A lone tryptophan, set in a loop, is the landmark of this site on the target, a bacterial SHSP (small heat shock protein) domain-containing protein.

Target sequence: MEKTKLVPPVDVYETGDKYILVLDMPGADKEKIEVTAENEKLTVKGTAAVVSEEWTPLSSEFALGDYFREFTIGHKIDQEKIDAKYDNGVLTVELGKSELAKPRKIEVKLN

Starting minibinder, 71 residues: GYRYRGYRMRQEPIEEVEPEKYEEVRREIKRKAKEASPDLEARVLRLKKGDKDYILPVIGELRPSYIARLQ

Folding the sequences together gives this model.
């Protein structure tokens, strides 16, 4: 079975204090799921448990492979308020909103 | 808001299965999913470890997106 790169489906929800990303990542090894925030990017990676050395897939009715998804997170996200939980094949990422983002006016200079 | 039954899929615990009973167990998993709701579909992964077979069920609605359902 060929190792495939997969883009997990995502649903995005918003509450008063946070954004919630819900990603479908069936078959992932929960110990090899990585969620990182760096350089205004949120990166989600997962490794399918079935590609480990001890398992041999015989047949599959859903796509298997390594999961990768990247999101651009701007000043609206406080990178110190990010939590992730993987359960029952689903990764839930909560992104806390920043209170530092304010609109600013830029003065237009005229000749 | 977040929809409470918003689990679009759930993965169930992997189970050991005798190779000769695999199709029977697979059909029963799919039958139970449809019995619970006609909108549900079960998909299975068959794995081998050593000389034993295993089945990993994934149950949920097959959908391209949930965004249209946040009402």
């Amino acid at each position: 079975m060929e190792k495939t790169k997969l883009v997990p489906p995502v649903d995005v929800y918003e509450t008063g204090d946070k954004y919630i990303l819900v990603l479908d990542m069936p078959g992932a090894d929960k110990e090899k799921i990585e969620v990182t925030a760096e350089n205004e990017k949120l990166t989600v990676k997962g490794t399918a448990a079935v590609v480990s050395e001890e398992w041999t897939p015989l047949s599959s009715e859903f796509a298997l492979g390594d999961y990768f998804r990247e999101f651009t997170i701007g000043h609206k996200i406080d990178q110190e308020k990010i939590d992730a939980k993987y359960d029952n094949g689903v990764l839930t990422v909560e992104l806390g909103k920043s209170e530092l983002a304010k609109p600013r006016k830029i003065e237009v200079k005229l000749n | 808001g977040y929809r409470y039954r918003g689990y679009r899929m759930r993965q169930e615990p992997i189970e050991e299965v005798e190779p000769e009973k695999y199709e029977e167990v697979r059909r029963e998993i799919k039958r139970k999913a449809k019995e619970a709701s006609p909108d549900l579909e079960a998909r299975v992964l068959r794995l081998k470890k050593g000389d034993k077979d295993y089945i990993l069920p994934v149950i949920g609605e097959l959908r391209p997106s949930y965004i249209a359902r946040l009402q």

Every structure and every effect on binding here comes from computation, not experiment.

The binder's second strand pairs with the target's backbone between Thr56 and Glu61, while binder Ile14, Leu47, Lys49 and Tyr54 gather around that tryptophan, Trp55. Its first strand reaches target Asp11, Asp24 and the loops carrying Gly27 and Asn88. Each variant mutates the incumbent, the best binder so far, and is compared with it.

The first variant combines L45Y and L47Y in the second strand with the loop mutation Y66H. Binder Leu45 rests against target Val50, Ser60, Phe62 and Leu64, and Leu47 against target Val50, Trp55 and Pro57, while Tyr66 has no steady partner. The set is predicted to roughly preserve affinity, so the incumbent stays. The pose shifts and both new tyrosines lose target Val50, but Tyr45 keeps its other partners and Tyr47 keeps Trp55. This greasy patch seems to tolerate rings without rewarding them.

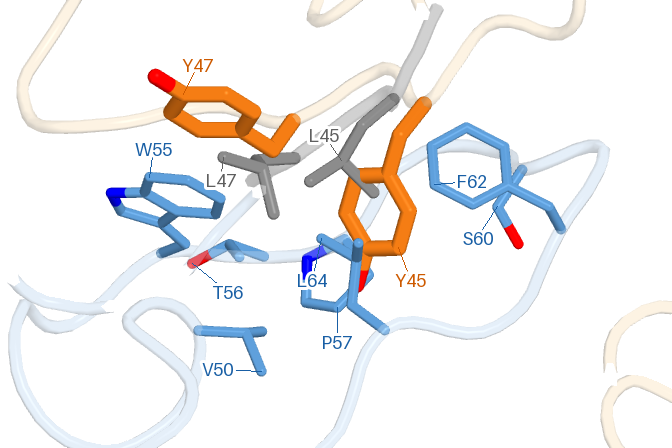
L45Y and L47Y near target Trp55, Pro57 and Phe62, with old side chains gray, new ones orange and target residues blue. The close-ups each come from a single predicted structure, whose polar contacts are dashed; the text follows the consensus of the predictions, so the two can differ.

L45E puts an acid in place of the leucine lying on target Phe62 and Leu64, and L70M changes a loop residue without steady contacts. The calculations indicate that the pair strongly disfavors complex formation. No reliable pose emerges. Burying a charge among hydrophobic side chains is the likely cost, though L45E is not tested alone.

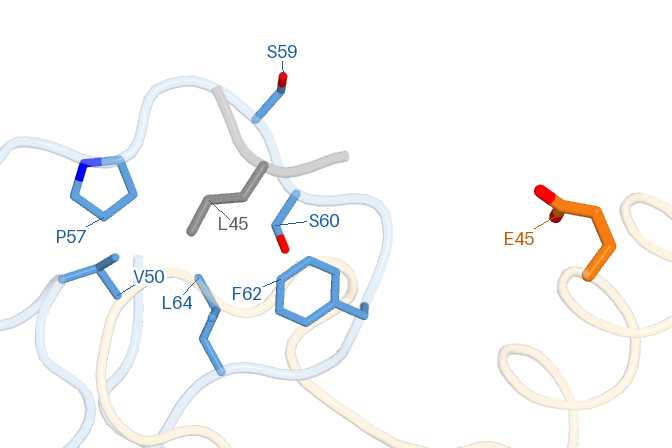
L45E overlaid on the incumbent's pose, near target Val50, Phe62 and Leu64.

Next come Q11R and R46I. Binder Gln11 hydrogen-bonds to the backbone of target Gly27 and Asn88, while Arg46 pairs with target Leu58 and Ser59. In the model, the combination appears to compromise binding. Ile46 keeps the strand pairing, but Arg11 leaves its loops and binder Arg8 loses its salt bridge to target Asp11. Arginine may be too long for the niche at position 11.

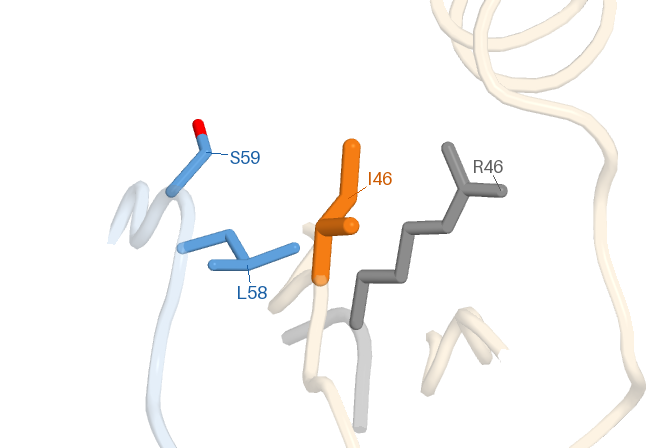
R46I beside target Leu58 and Ser59.

Y7W alters a first-strand residue with no steady contact, and K49R alters the lysine lying against target Glu54 and Trp55. The computed verdict is a gain, and both mutations carry forward. Arg49 keeps those neighbors and adds a salt bridge to Glu54, while binder Trp7 stays unengaged. The bridge may contribute, but neither mutation can be credited separately.

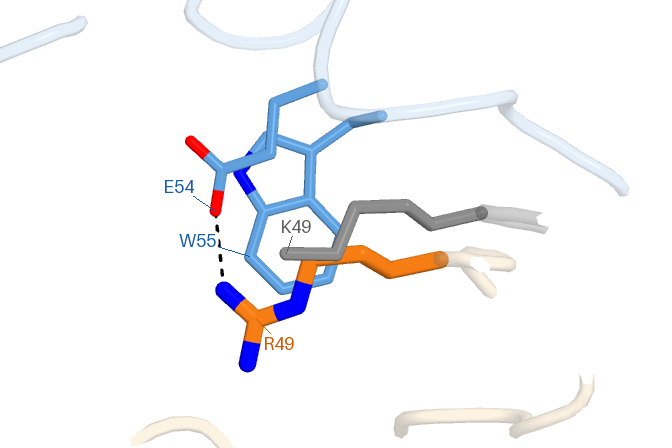
K49R beside target Glu54 and Trp55.

Y2R, R26E and L56H arrive together. Binder Tyr2, in a loop, touches target Tyr13; helical Arg26 forms a salt bridge with target Glu61; and third-strand Leu56 grazes target Phe62. Predicted affinity declines sharply. The binder cannot be placed with confidence, and repulsion between its new Glu26 and target Glu61 is one plausible cause.

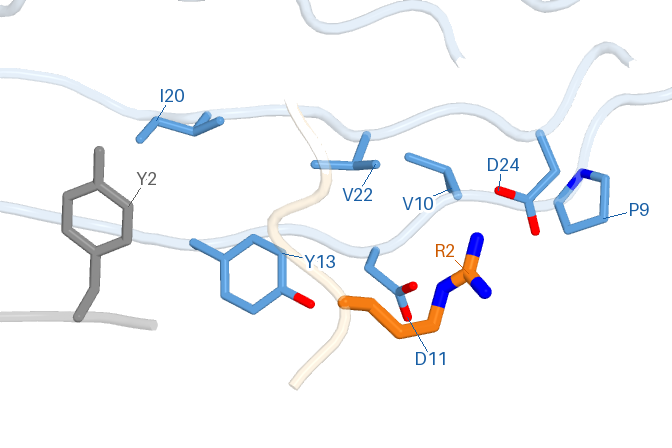
Y2R overlaid on the incumbent's pose, near target Asp11 and Tyr13.

Q11E turns the amide at target Gly27 and Asn88 into an acid, while Y22F removes the hydroxyl from a helix residue that brushes target Ser59. The pair is predicted to reduce affinity. Both positions keep their contacts, although the pose shifts and binder Arg43 loses a hydrogen bond to the backbone of target Glu61. These changes do not clearly explain the loss.

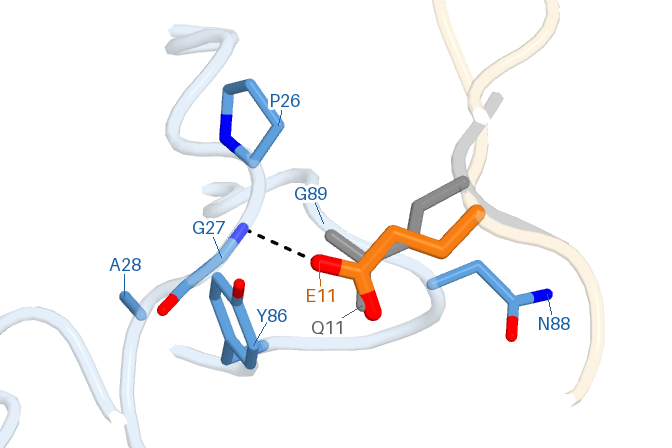
Q11E among target Gly27, Asn88 and Gly89.

V44T and K48T both fall in the second strand, where Val44 pairs with and leans on target Glu61, and Lys48 pairs with target Thr56 and touches Leu58. By calculation, the threonines disfavor complex formation. The backbone pairing survives and the binder's tail even gains contacts, but Thr44 trades packing on Glu61 for a hydrogen bond. That bond may not repay the cost of taking a hydroxyl out of water.

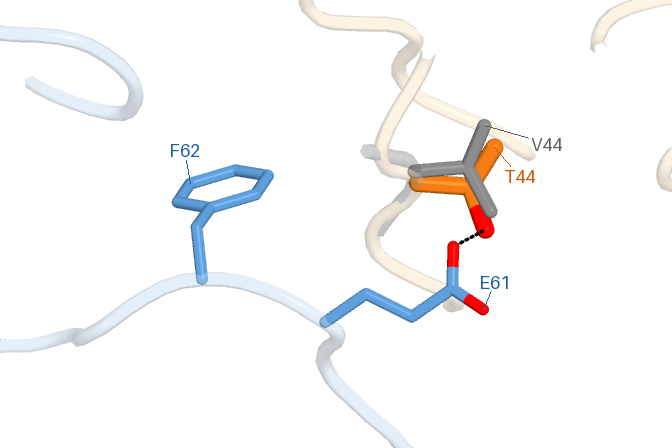
V44T beside target Glu61 and Phe62.

R49D and Y54M change two binder neighbors of target Trp55, the arginine also bridging to target Glu54. Modelled binding appears badly compromised. With no dependable pose, the reason is an inference: an aspartate would face an acidic residue just as the tryptophan loses an aromatic partner.

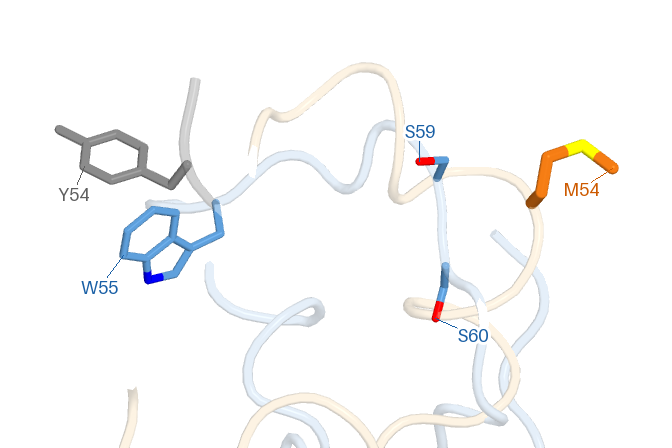
Y54M overlaid on the incumbent's pose, near target Trp55.

G6V, Q11E and I29L come next. First-strand Gly6 and helical Ile29 have no steady target contacts, and Gln11 sits at target Gly27 and Asn88. The predicted verdict is a gain, and all three join the incumbent. In a shifted pose, Val6 meets target Pro9, Glu11 keeps its hydrogen bonds and adds target Pro26, and binder Arg8 settles against target Pro9, Val10 and the backbone of Val22. Since Q11E also appears in a losing variant, its companions seem to matter.

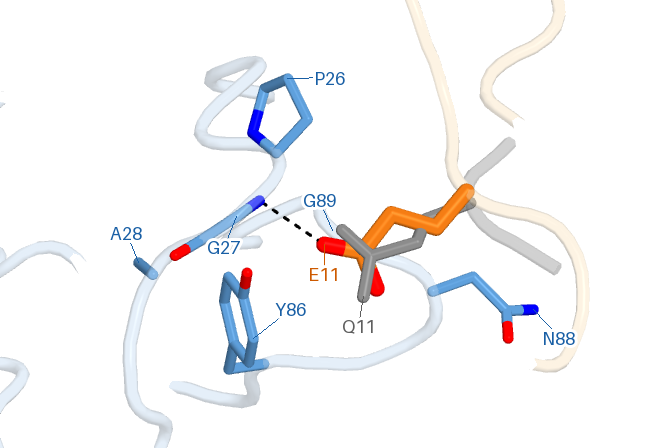
Q11E among target Pro26, Gly27 and Asn88.

V6K replaces the valine touching target Pro9, and D51E lengthens a loop residue with no steady partner. Computed affinity improves, and both are kept. Neither new side chain holds the target steadily. The binder's tail gains a hydrogen bond from the Gln71 backbone to target Lys76 and loses some packing on target Val12, so the contacts offer no clear explanation.

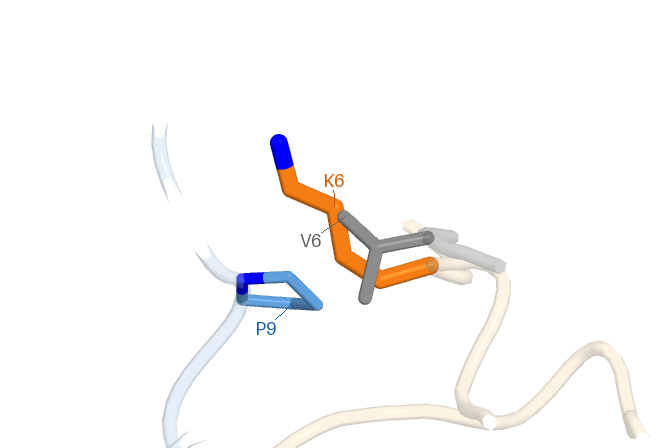
V6K near target Pro9.

R43H, R63K and Q71Y span the second strand, third strand and tail. Arg43 lies against target Glu61 and Phe62, Arg63 bridges to target Asp11, and Gln71 meets target Thr72 and Lys76. The trio is predicted to reduce affinity. His43 bonds to the Glu61 backbone but leaves Phe62, Lys63 loses the bridge, and Tyr71 keeps only Thr72. Any of these losses could be responsible.

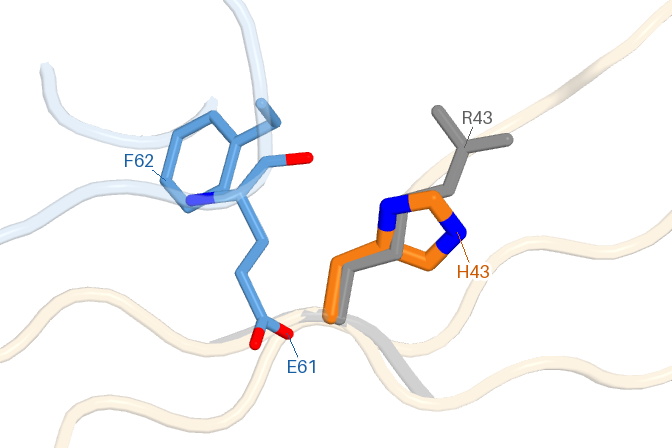
R43H beside target Glu61 and Phe62.

R8K and R69K both conserve charge. Binder Arg8 bridges target Asp11 and Asp24 and contacts Pro9, Val10 and Val22, whereas Arg69 only skims target Tyr19. The calculations indicate that the lysines strongly disfavor complex formation. Lys69 still skims, but Lys8 retains only the Asp11 bridge and packing on Asp24. Arginine's broad guanidinium group probably serves several partners at once in a way an amine cannot.

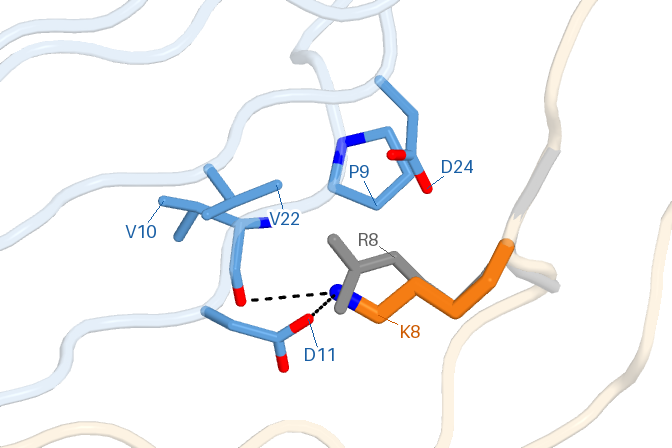
R8K among target Asp11, Val22 and Asp24.

E11F replaces the glutamate bonded to target Gly27 and Asn88, and R49K restores lysine where arginine now simply rests on target Glu54 and Trp55. In the model, binding appears to suffer heavily. Phe11 touches target Pro26, Gly27 and Phe62 without the hydrogen bonds, and binder Arg8 loses contacts. Lys49 forms a bridge to Glu54, so the disturbed first strand is the likelier cause.

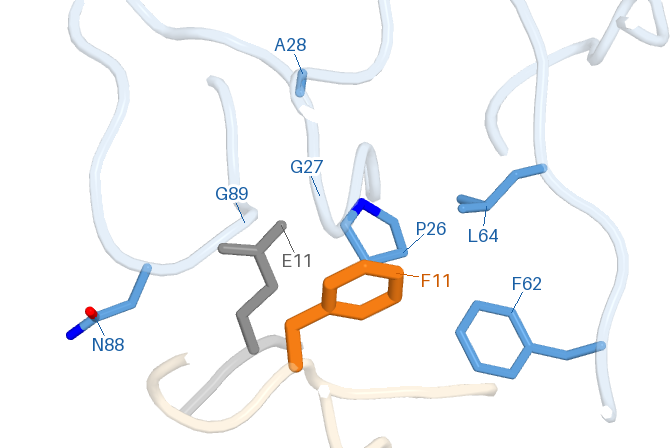
E11F among target Pro26, Gly27, Phe62 and Asn88.

R43P, K48M and Q71W change residues that touch target Glu61 and Phe62, Thr56 and Leu58, and Thr72 and Lys76, respectively. The computed verdict is a large loss. Pro43 and Met48 keep their partners, but Trp71 leaves its own, the pose shifts, and binder Arg8 slips from target Pro9, Val10 and Val22. Proline's restricted backbone or the bulkier tail could be displacing the binder.

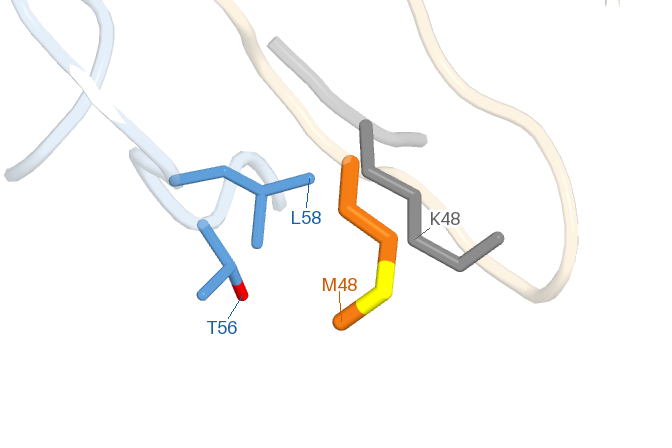
K48M beside target Thr56 and Leu58.

K30M changes a helix lysine bridging to target Glu61, and L47N changes the leucine on target Trp55 and Pro57. Predicted affinity declines steeply. No trustworthy pose results, plausibly because one mutation removes a charge pair and the other puts a polar amide on a hydrophobic surface.

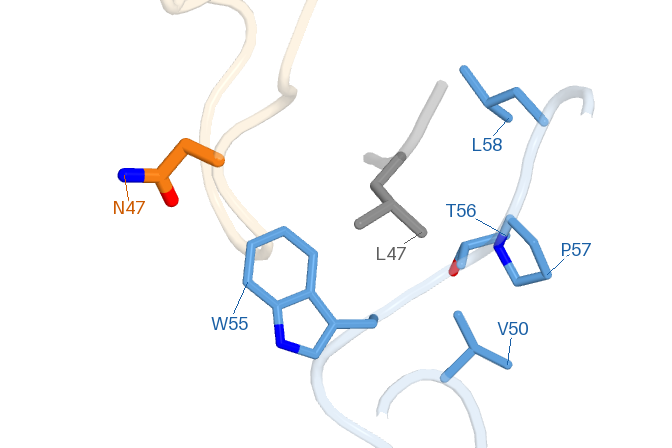
L47N overlaid on the incumbent's pose, near target Trp55 and Pro57.

R46S and K48S shorten two strand-pairing residues that both lie against target Leu58. They are predicted to reduce affinity greatly. The model finds no convincing placement. Serine can make the same backbone bonds, which suggests that the longer side chains matter for covering the leucine, steadying the strand or supplying positive charge.

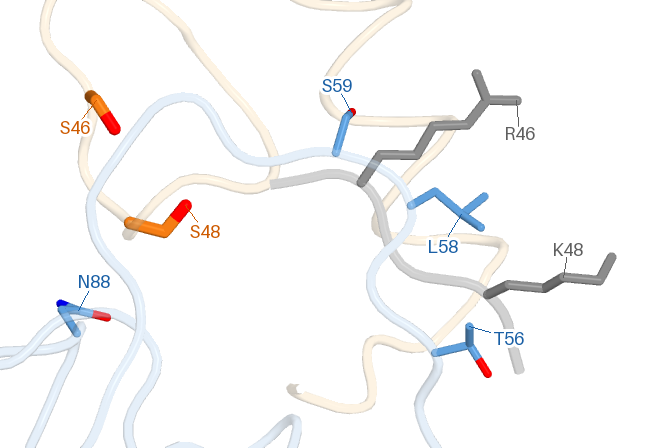
R46S and K48S overlaid on the incumbent's pose, near target Thr56, Leu58 and Ser59.

E11D shortens the acid at target Gly27 and Asn88, while R63E reverses the charge bridging to target Asp11. By calculation, the pair strongly disfavors the complex. Binder Asp11 keeps its loop contacts, but Glu63 merely touches target Pro9, and binder Arg8 loses packing as the pose shifts. Repulsion at position 63 is a reasonable suspect, even though binder Arg5 picks up bridges to target Asp11 and Asp24.

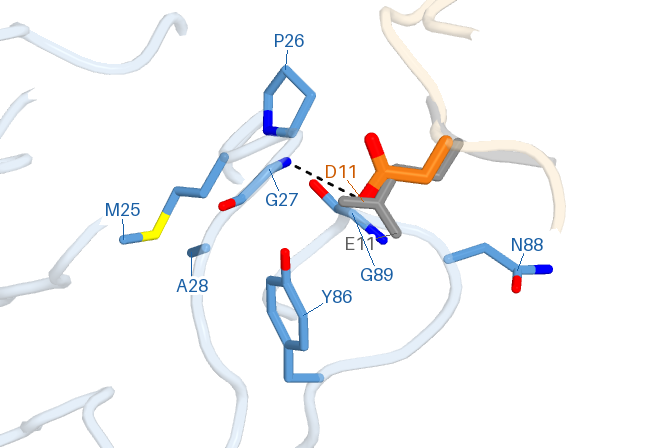
E11D among target Pro26, Gly27 and Asn88.

E11Y and R46M replace the glutamate at target Gly27 and Asn88 and the arginine paired with target Leu58 and Ser59. Modelled binding appears severely compromised. Met46 preserves its contacts, but Tyr11 ends up against target Ala49 and binder Arg8 again loses partners. As with phenylalanine, a ring seems too bulky to keep the loop hydrogen bonds.

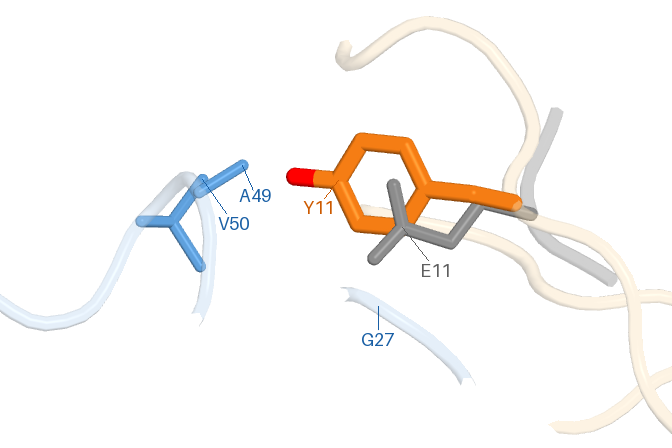
E11Y near target Gly27, Ala49 and Val50, with the earlier binder overlaid on the new pose.

The best design overall is the incumbent established by V6K and D51E. Relative to the start it carries G6K, Y7W, Q11E, I29L, K49R and D51E, and it is predicted to bind far better, with a confidently modelled interface.

Final sequence: GYRYRKWRMREEPIEEVEPEKYEEVRRELKRKAKEASPDLEARVLRLKRGEKDYILPVIGELRPSYIARLQ

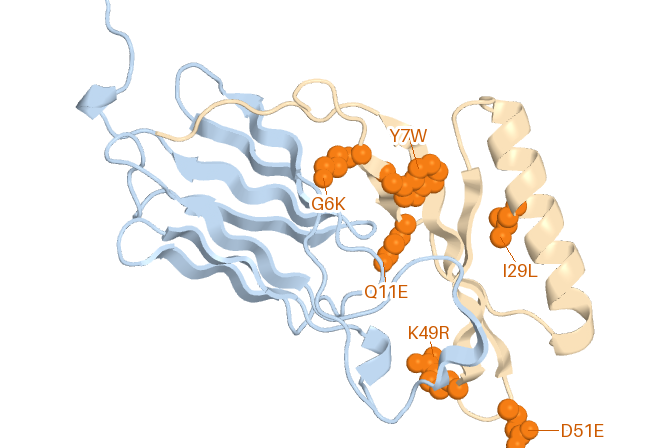
The final complex, with the target pale blue, the binder pale orange and side chains that differ from the start as orange spheres.

The predictions favor a binder whose positions 44, 46 and 48 pair with the target's backbone from Thr56 to Glu61, with valine at 44 and long side chains at 46 and 48 covering target Leu58. They favor hydrophobic residues at binder 45 and 47, where leucine suffices, and retaining Tyr54 beside target Trp55. Positive charge belongs opposite the target's acids: binder Arg26 and Lys30 at Glu61, Arg8 at Asp11 and Asp24, and Arg63 at Asp11. Binder position 11 suits glutamate or glutamine, bonded to target Gly27 and Asn88, and the tail from Ser65 to Gln71 extends the interface along target Val10 to Tyr13 and out to Lys76.

Because the mutations come in groups, individual blame remains an inference. Still, the predictions argue against acids at binder 26, 45, 49 or 63, small polar residues across 46 to 48, rings or arginine at 11, and lysine as a substitute for Arg8.